Side-chain swaps in a minibinder against a Hint domain protein

The target is a Hedgehog/Intein (Hint) domain-containing protein from Roseovarius indicus.

Target sequence: MKLLFVPKSRRAPMTLARTGDSLTIDGEAFDFSGLPDGGTLPREAIDCARIAGDVSRDAAGVLTVPLYLPHGPGAPRHTRFPDPMTLTEDGPVALPPYDTEPNRGA

Starting binder sequence: QEVDIDSISFRELLRLLRRYSERLEHSRYEAAREVIEILLAAAEARESDPEEGERWFRRFRKLLRGAIKYLERILRRIEEEERQ

Predicted structure:
Amino acid sequence: MKLLFVPKSRRAPMTLARTGDSLTIDGEAFDFSGLPDGGTLPREAIDCARIAGDVSRDAAGVLTVPLYLPHGPGAPRHTRFPDPMTLTEDGPVALPPYDTEPNRGA
Amino acid sequence: QEVDIDSISFRELLRLLRRYSERLEHSRYEAAREVIEILLAAAEARESDPEEGERWFRRFRKLLRGAIKYLERILRRIEEEERQ
């Protein structure tokens, strides 16, 4: 599964976890396991404000999920210019930091 | 013809998806046809195990509600075009 990020200021922090072809976004599960190879699910068919574009599966079976990445006014560079993420395991997703917090590390 | 997804069973969902698939099959709305094909394939894969179908329906109800609302908008648009 691949995540593409569209940075978005003035939005609340997001929580994200993966279970196979499902994503739990802010505590709600969205199951994309029914999307066939080469298929596209339009953003308008997904009732989730965090989804930033169409969800697709390529011919090799790899899902791509575009998401808004919320950030605060002090967000570090890699949150404001996020690279795509490739998820290879299930569980909580380590997102780029919402803001810079000196007492919590880099 | 609004459907309350929170009040129907998995079997009723499967009937609904089949009905929507028939109405969309020859429409010009390619994205809607793809959506109904995805939902119907997922539901039909669970037809022989209705308890698994109910668990799947409960777990992913929010995704299904959004997708069904989208399909209903397209179906209303088709009906309006047929009256014109």

All structures here are computed, and each change in binding reflects how a model rates the variant's predicted interface, with nothing measured.

1. The starting design is the first template, the best design so far, on which each trial is built and against which it is judged. Its L63, in helix 3, rests against target F30, D31 and I46. Is L63->P predicted to make it a weaker binder? Yes, weaker, and the template stays. The model finds no convincing way to dock the variant. Proline probably cannot reach the greasy target side chains as leucine does, and its missing backbone NH may also disturb the helix.

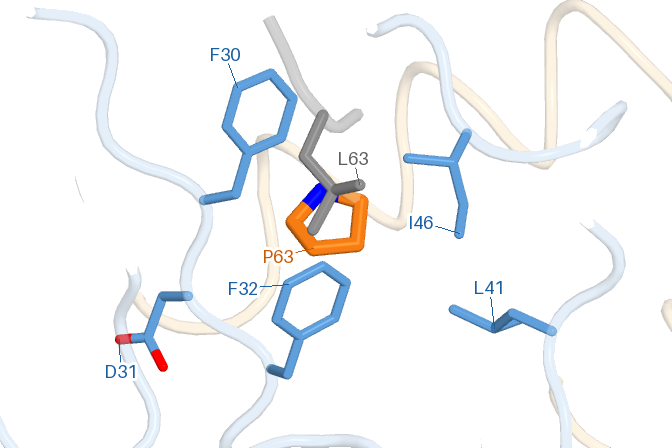
The L63->P swap near target F30, D31, F32, L41 and I46, with the old side chain in gray, the new one in orange and target residues in blue. Each close-up shows one of several predicted models, with close polar atoms joined by dashes; some don't hold up in repeat predictions, and the text doesn't count them.

2. Binder K62, in helix 3, lies against target E28 and F30, and holds target D47 through both a salt bridge and a hydrogen bond to its backbone. Would you estimate that K62->P improves, impairs or maintains binding? It likely improves it greatly, and this variant becomes the template. P62 still touches E28 and F30 but lets go of D47. Elsewhere, binder K69 takes over the salt bridge to D47, binder R59 pairs with target D31, and binder R73 hydrogen-bonds to the backbone of target E44, while binder I38 loses touch with target L35. Proline usually strains a helix, but here its compact ring or a slight bend may let helix 3 settle into a position where more of its polar side chains find partners.

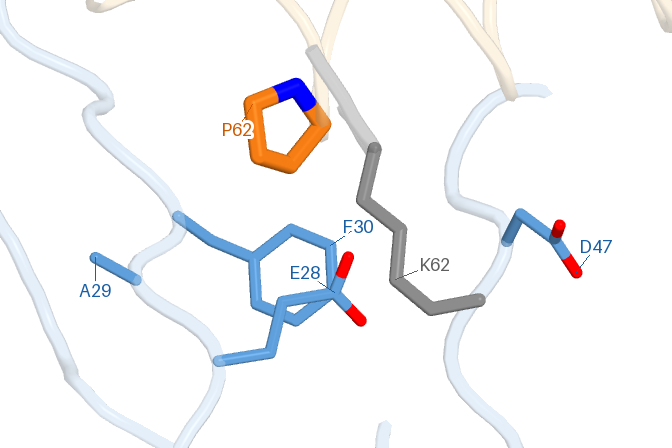
The K62->P swap beside target E28, A29, F30 and D47.

3. Binder P62 sits against target E28 and F30, and binder K69, further along helix 3, forms a salt bridge with target D47. How is P62->K + K69->R expected to change binding? It erodes it severely, so neither swap is kept. K62 recovers its earlier bonds to D47, while R69 only grazes that residue. New contacts from binder E34 to target G39 and from binder V35 to target L41 do not compensate. The two swaps cannot be separated here, though undoing the proline that helped in trial 2 could account for the loss by itself.

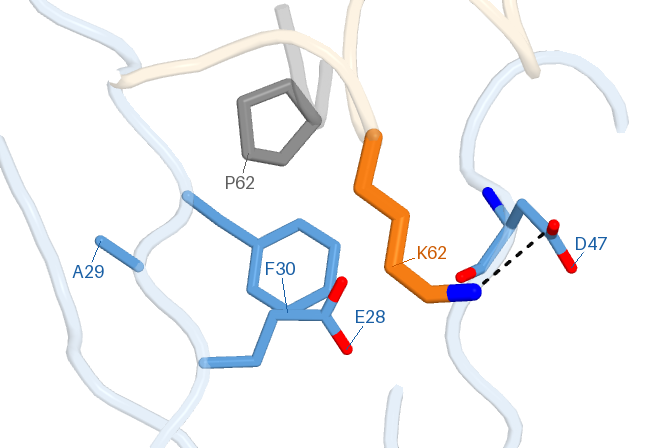
The P62->K swap beside target E28, A29, F30 and D47.

4. Neither binder S27, in a loop, nor binder A42, in helix 2, makes lasting contact with the target. Does S27->T + A42->E bring about stronger predicted binding than the template's? Yes, stronger binding results in the model, and both swaps enter the template. T27 stays clear of the target, whereas E42 reaches target G34. A glycine leaves its backbone exposed, so a longer side chain may extend the interface by lying against it. That makes E42 the more obvious candidate, but an indirect effect of T27 on the loop cannot be excluded.

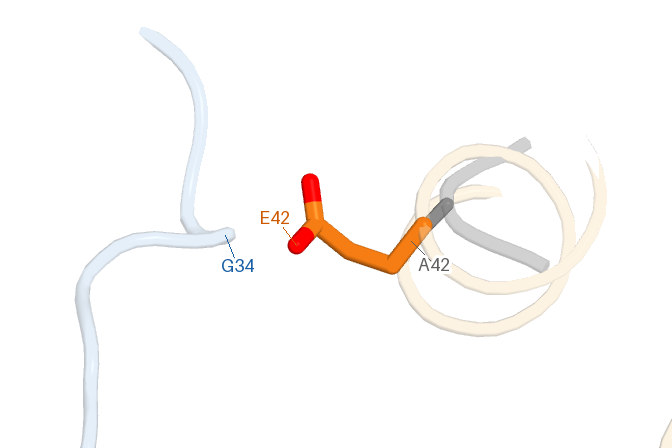
The A42->E swap beside target G34.

5. Binder E42 touches target G34, and binder A67, in helix 3, shares a backbone-to-backbone hydrogen bond with target A45. Is the E42->Y + A67->R variant expected to keep, gain or lose binding? It is likely to lose a great deal, and the template is unchanged. No reliable complex emerges. A bond between backbones requires the chains to come close, which may leave no space for arginine at 67. The tyrosine ring could also crowd the target loop around G34, and either swap or both may be responsible.

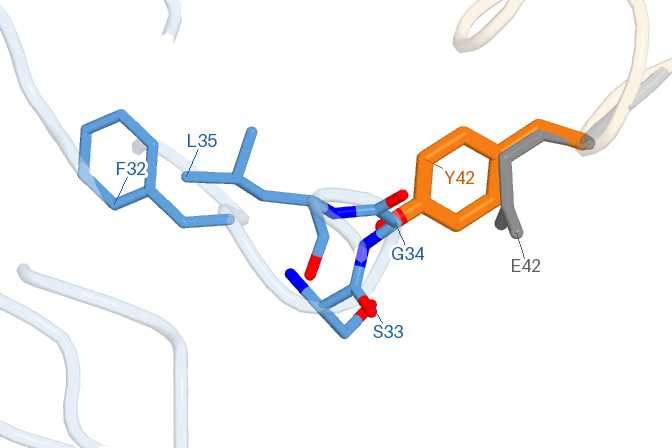
The E42->Y swap near target F32, S33, G34 and L35, with the variant superimposed on the earlier design's pose.

6. Binder P62 nestles against target E28 and F30. Is P62->L predicted to make this a weaker binder? Yes, much weaker, so proline stays. L62 touches E28 but no longer F30. Binder L63 also loses its contact with target L41, and binder R65 its salt bridge with target E28. Lysine and leucine both suit helices better than proline does, yet both fare worse here. This suggests that the site favors proline's particular shape, or the helix geometry it imposes, and that a greasy side chain alone is not enough.

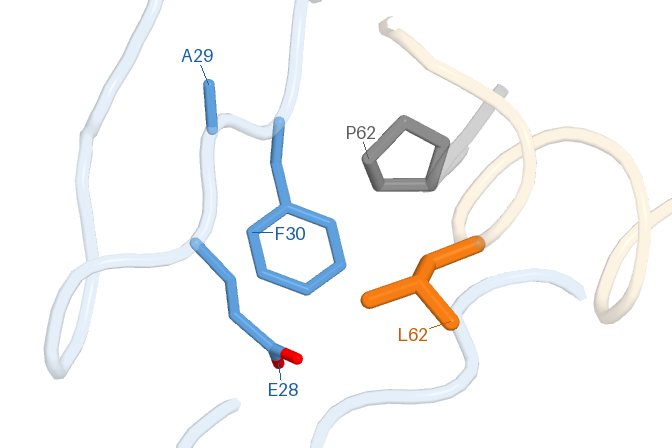
The P62->L swap beside target E28, A29 and F30.

7. Binder V35, in helix 2, leans on target P42. Would you estimate that V35->F improves, impairs or maintains binding? It likely impairs it heavily, and the swap is dropped. The model cannot place the variant on the target with confidence. Valine offers a small nonpolar surface to the proline ring, and phenylalanine, although also nonpolar, is probably too large for the same space.

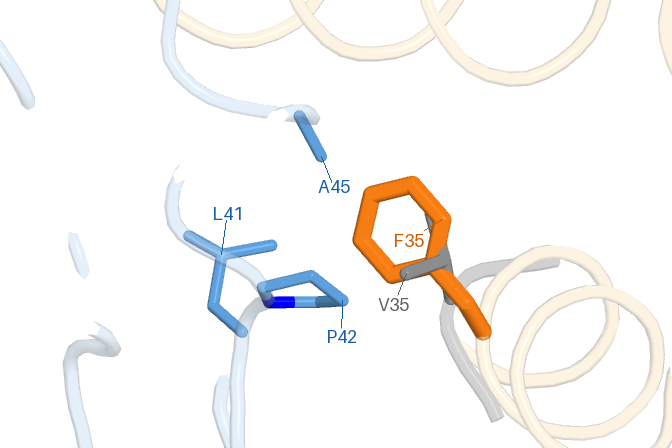
The V35->F swap near target L41, P42 and A45.

8. Binder I38, roughly a turn further along helix 2, makes a nonpolar contact with target P36. In brief, what is I38->A expected to do to binding? It erodes it, and the template keeps isoleucine. A38 merely brushes target G34 and P36, and the hydrogen bond from binder E34 to the backbone of target T40 disappears too. Alanine seems too short to cover this part of the target loop, so the swap probably gives up useful buried surface.

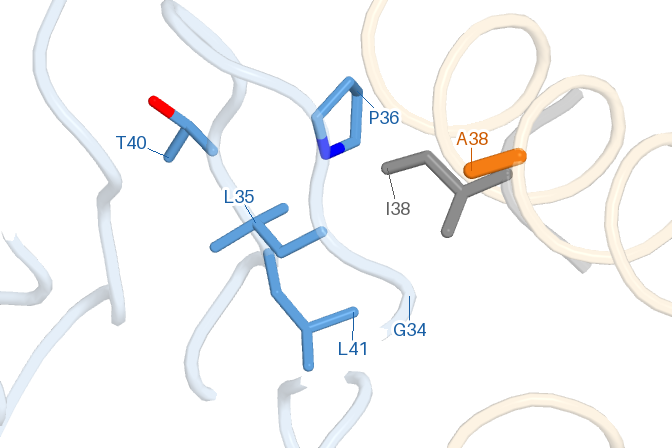
The I38->A swap near target G34, L35, P36, T40 and L41.

9. Binder E34, in helix 2, hydrogen-bonds to the backbone of target T40, while binder Y70, in helix 3, lies across target P42, E44 and A45. Does E34->T + Y70->I bring about stronger predicted binding than the template's? No, predicted binding weakens sharply, and both swaps are discarded. The variant has no dependable docked position. Isoleucine lacks the broad, flat ring with which tyrosine spans this patch, and threonine may be too short to reach T40. Both also branch near the backbone, which helices tend to dislike. This trial cannot divide the loss between them.

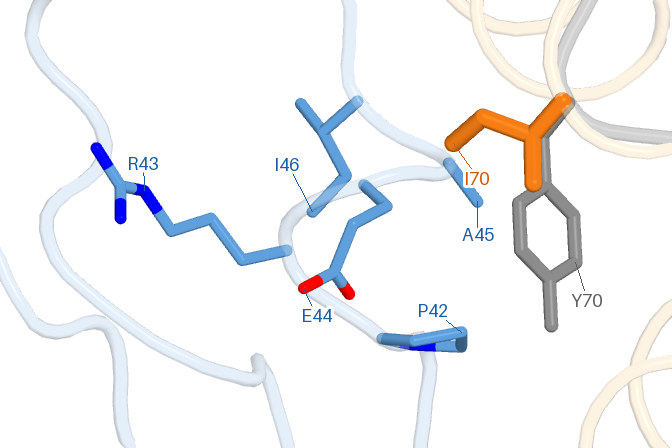
The Y70->I swap near target P42, R43, E44, A45 and I46, with the variant superimposed on the earlier design's pose.

10. Binder F60, in helix 3, presses against target D31. Is the F60->M variant expected to keep, gain or lose binding? It is likely to gain, and it becomes the template. M60 keeps the contact with D31, and binder P62 now touches target A29 as well. Methionine is slimmer and more flexible than phenylalanine, which may let helix 3 sit more snugly along this target strand.

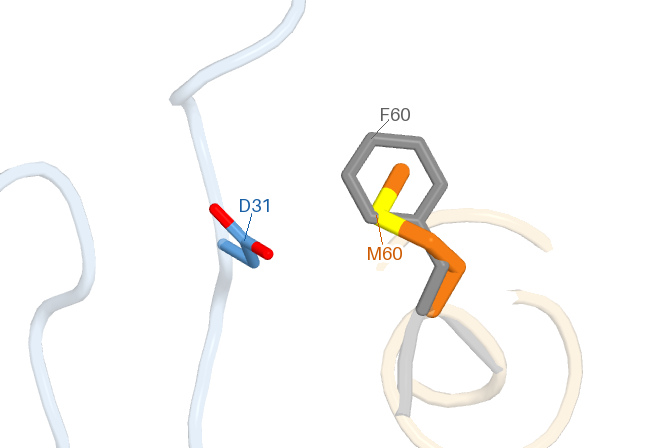
The F60->M swap beside target D31.

11. In the current template, binder L63 tucks against a nonpolar cluster made of target F32, L41 and I46. Is L63->F predicted to make this a weaker binder? Yes, far weaker, and leucine is retained. The prediction yields no trustworthy complex. A rigid aromatic ring probably overfills the space that leucine occupies. Together with the proline of trial 1, this suggests that position 63 needs the right size and shape as well as nonpolar chemistry.

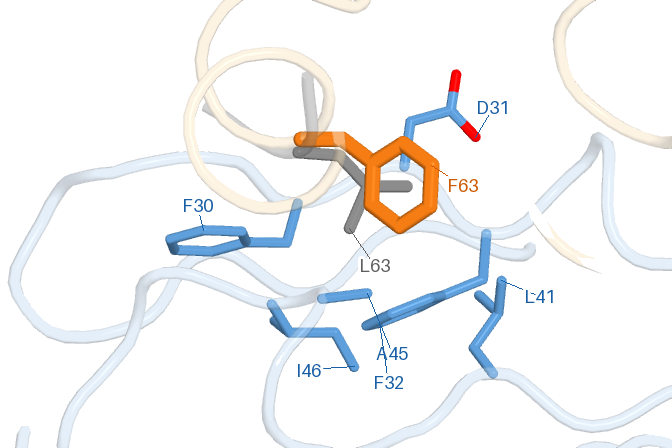
The L63->F swap near target F30, D31, F32, L41, A45 and I46.

12. Binder E34 bonds to the backbone of target T40, and binder L63 meets target F32, L41 and I46. Would you estimate that E34->R + L63->F improves, impairs or maintains binding? It likely impairs it greatly, so the template stands. Again the model settles on no credible binding arrangement. L63->F did the same alone and is enough to explain the result. Arginine at 34 does not rescue it, and little else can be learned about that swap.

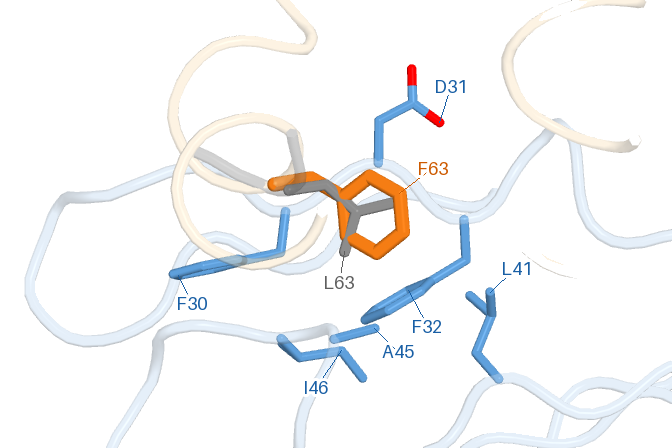
The L63->F swap, here made together with E34->R, near target F30, D31, F32, L41, A45 and I46.

13. The link from binder E34 to the target is its hydrogen bond with the T40 backbone. How is E34->K expected to change binding? It leaves it about as is, and the template keeps glutamate. K34 makes no lasting target contact. Since the bond can be lost and the charge reversed at little predicted cost, this position probably contributes little. In hindsight, that points toward the lost isoleucine packing in trial 8 and toward Y70->I in trial 9, although threonine at 34 was never tried alone.

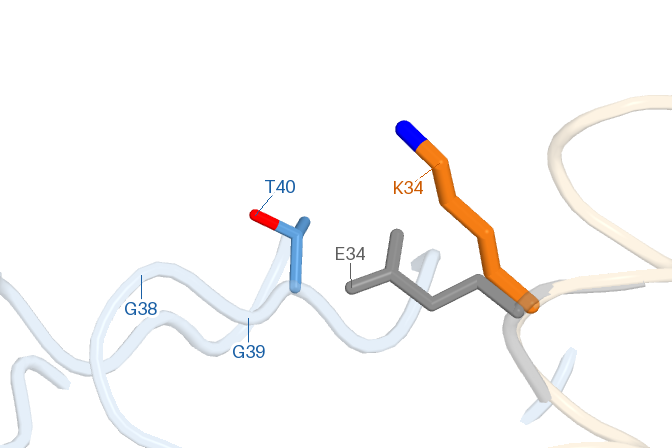
The E34->K swap near target G38, G39 and T40.

14. Binder E54, in helix 3, has no steady contact with the target. Does E54->R bring about stronger predicted binding than the template's? No, it roughly matches the template and is not carried forward. R54 does not engage the target either. The target's binding site carries several acidic residues, but added positive charge seems to offer nothing when it sits out of their reach.

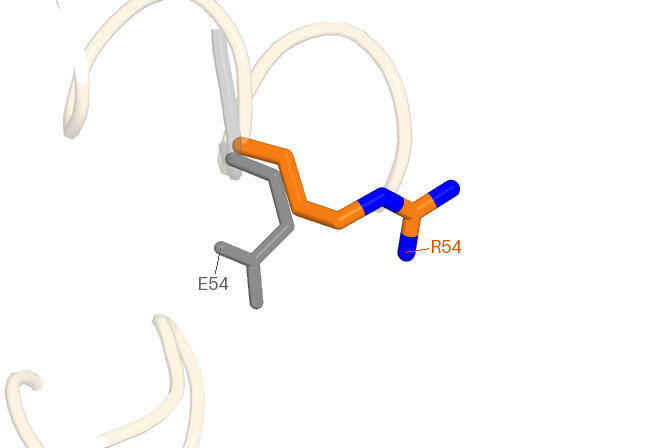
The E54->R swap, with no target residue close enough to be drawn.

15. Binder A31, in helix 2, only just touches target P42. Is the A31->Y variant expected to keep, gain or lose binding? It is likely to lose some, and alanine stays. Despite its size, Y31 makes no more than the same glancing contact with P42. The contacts do not explain the loss, though the ring may be awkward to accommodate within the binder.

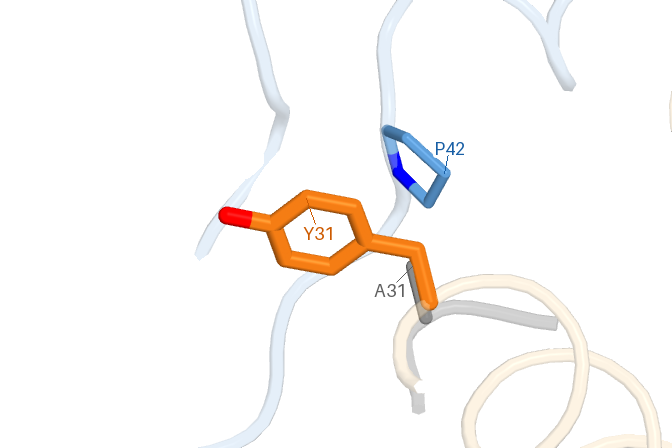
The A31->Y swap beside target P42.

16. Binder G66, in helix 3, lightly skims target E44, A45 and D47. Is G66->Y predicted to make this a weaker binder? Yes, much weaker, and the template is unchanged. The model no longer docks the binder with any confidence. Glycine's slight contacts probably mark a place where the helix passes very close to the target, next to the backbone bond from binder A67 to target A45. A tyrosine there would be expected to wedge the two proteins apart.

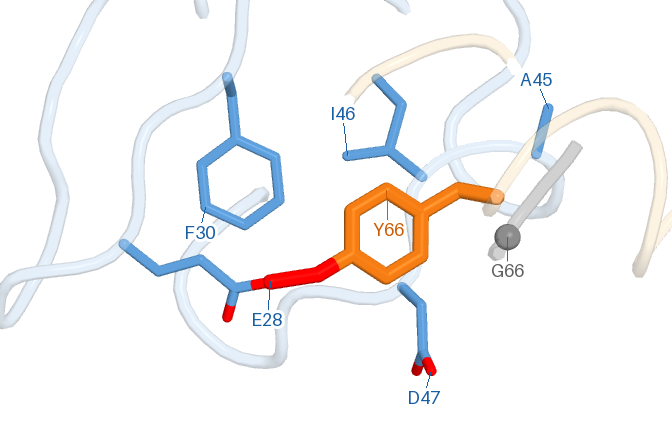
The G66->Y swap near target E28, F30, A45, I46 and D47.

17. Binder R59, in helix 3, lies against target D31 and forms a salt bridge with it. Would you estimate that R59->H improves, impairs or maintains binding? It likely maintains it, and arginine remains in the template. H59 still lies against D31, with a hydrogen bond in place of the salt bridge. A polar partner for this aspartate appears to suffice, even without a full positive charge.

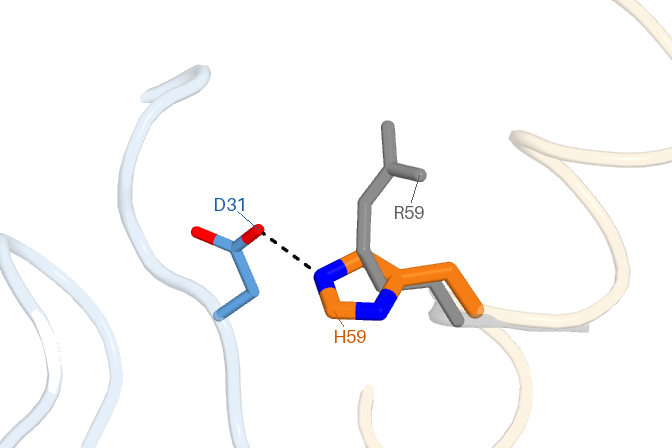
The R59->H swap beside target D31.

18. Binder E34 reaches from helix 2 to hydrogen-bond with the backbone of target T40. In brief, what is E34->Q expected to do to binding? It leaves it essentially as is, so the swap is not adopted. Q34 preserves the hydrogen bond and also rests against T40. Glutamine has glutamate's length without its charge, and the similar results for glutamate, lysine and glutamine suggest that neither charge nor this bond matters much here.

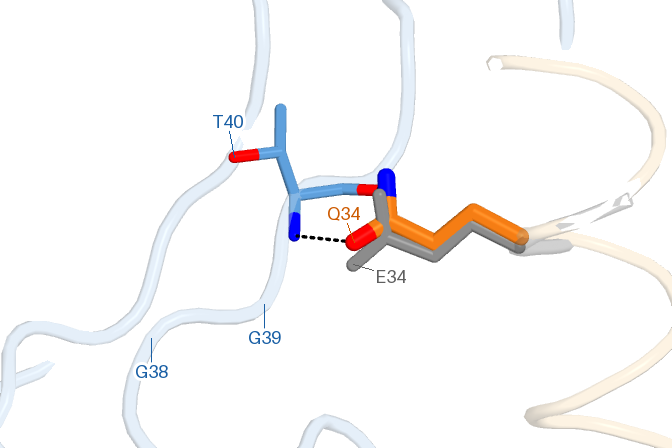
The E34->Q swap near target G38, G39 and T40.

The best design overall is the template from trial 10, which carries S27->T + A42->E + F60->M + K62->P. Its modelled interface is confident, and it is predicted to bind far better than the starting design.

Final binder sequence: QEVDIDSISFRELLRLLRRYSERLEHTRYEAAREVIEILLAEAEARESDPEEGERWFRRMRPLLRGAIKYLERILRRIEEEERQ

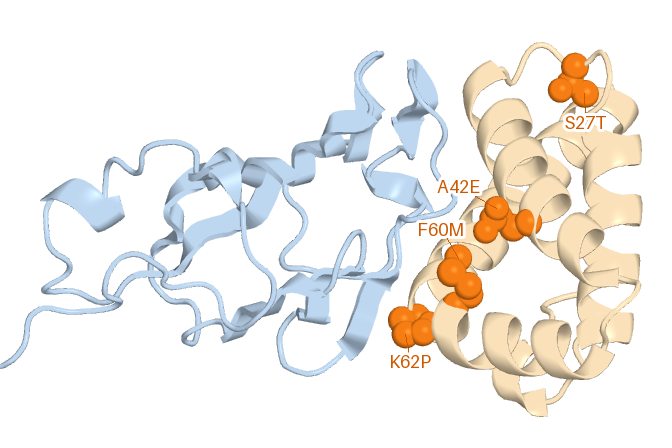
The whole final complex, with the target in pale blue, the binder in pale orange and the side chains that differ from the start as orange spheres.

The predictions favor a binder that fits closely against this target with helix 3, supported by helix 2. On helix 3, they favor leucine at 63 against target F32, L41 and I46, proline at 62 against target E28, A29 and F30, and methionine over phenylalanine at 60 beside target D31. Glycine at 66 appears to allow the close approach. Alanine at 67, bonded by its backbone to target A45, and tyrosine at 70, spread over target P42, E44 and A45, also look worth keeping, though each was changed only as part of a pair.

On helix 2, the model prefers modest nonpolar side chains against the target's prolines: valine at 35 for P42 and isoleucine at 38 for P36. Glutamate at 42 adds a contact with target G34, but its predicted benefit is shared with threonine at 27.

Polar contacts surround this core. Binder R59, R65 and K69 pair with target D31, E28 and D47 respectively, and binder R73 bonds to the backbone of target E44. Histidine serves about as well at 59, position 34 accepts lysine or glutamine, and reversing the charge at 54 makes little difference. The predictions argue against aromatic rings at 31, 35, 63 and 66, against shrinking 38 to alanine, against proline at 63, and against trading the proline at 62 for lysine or leucine.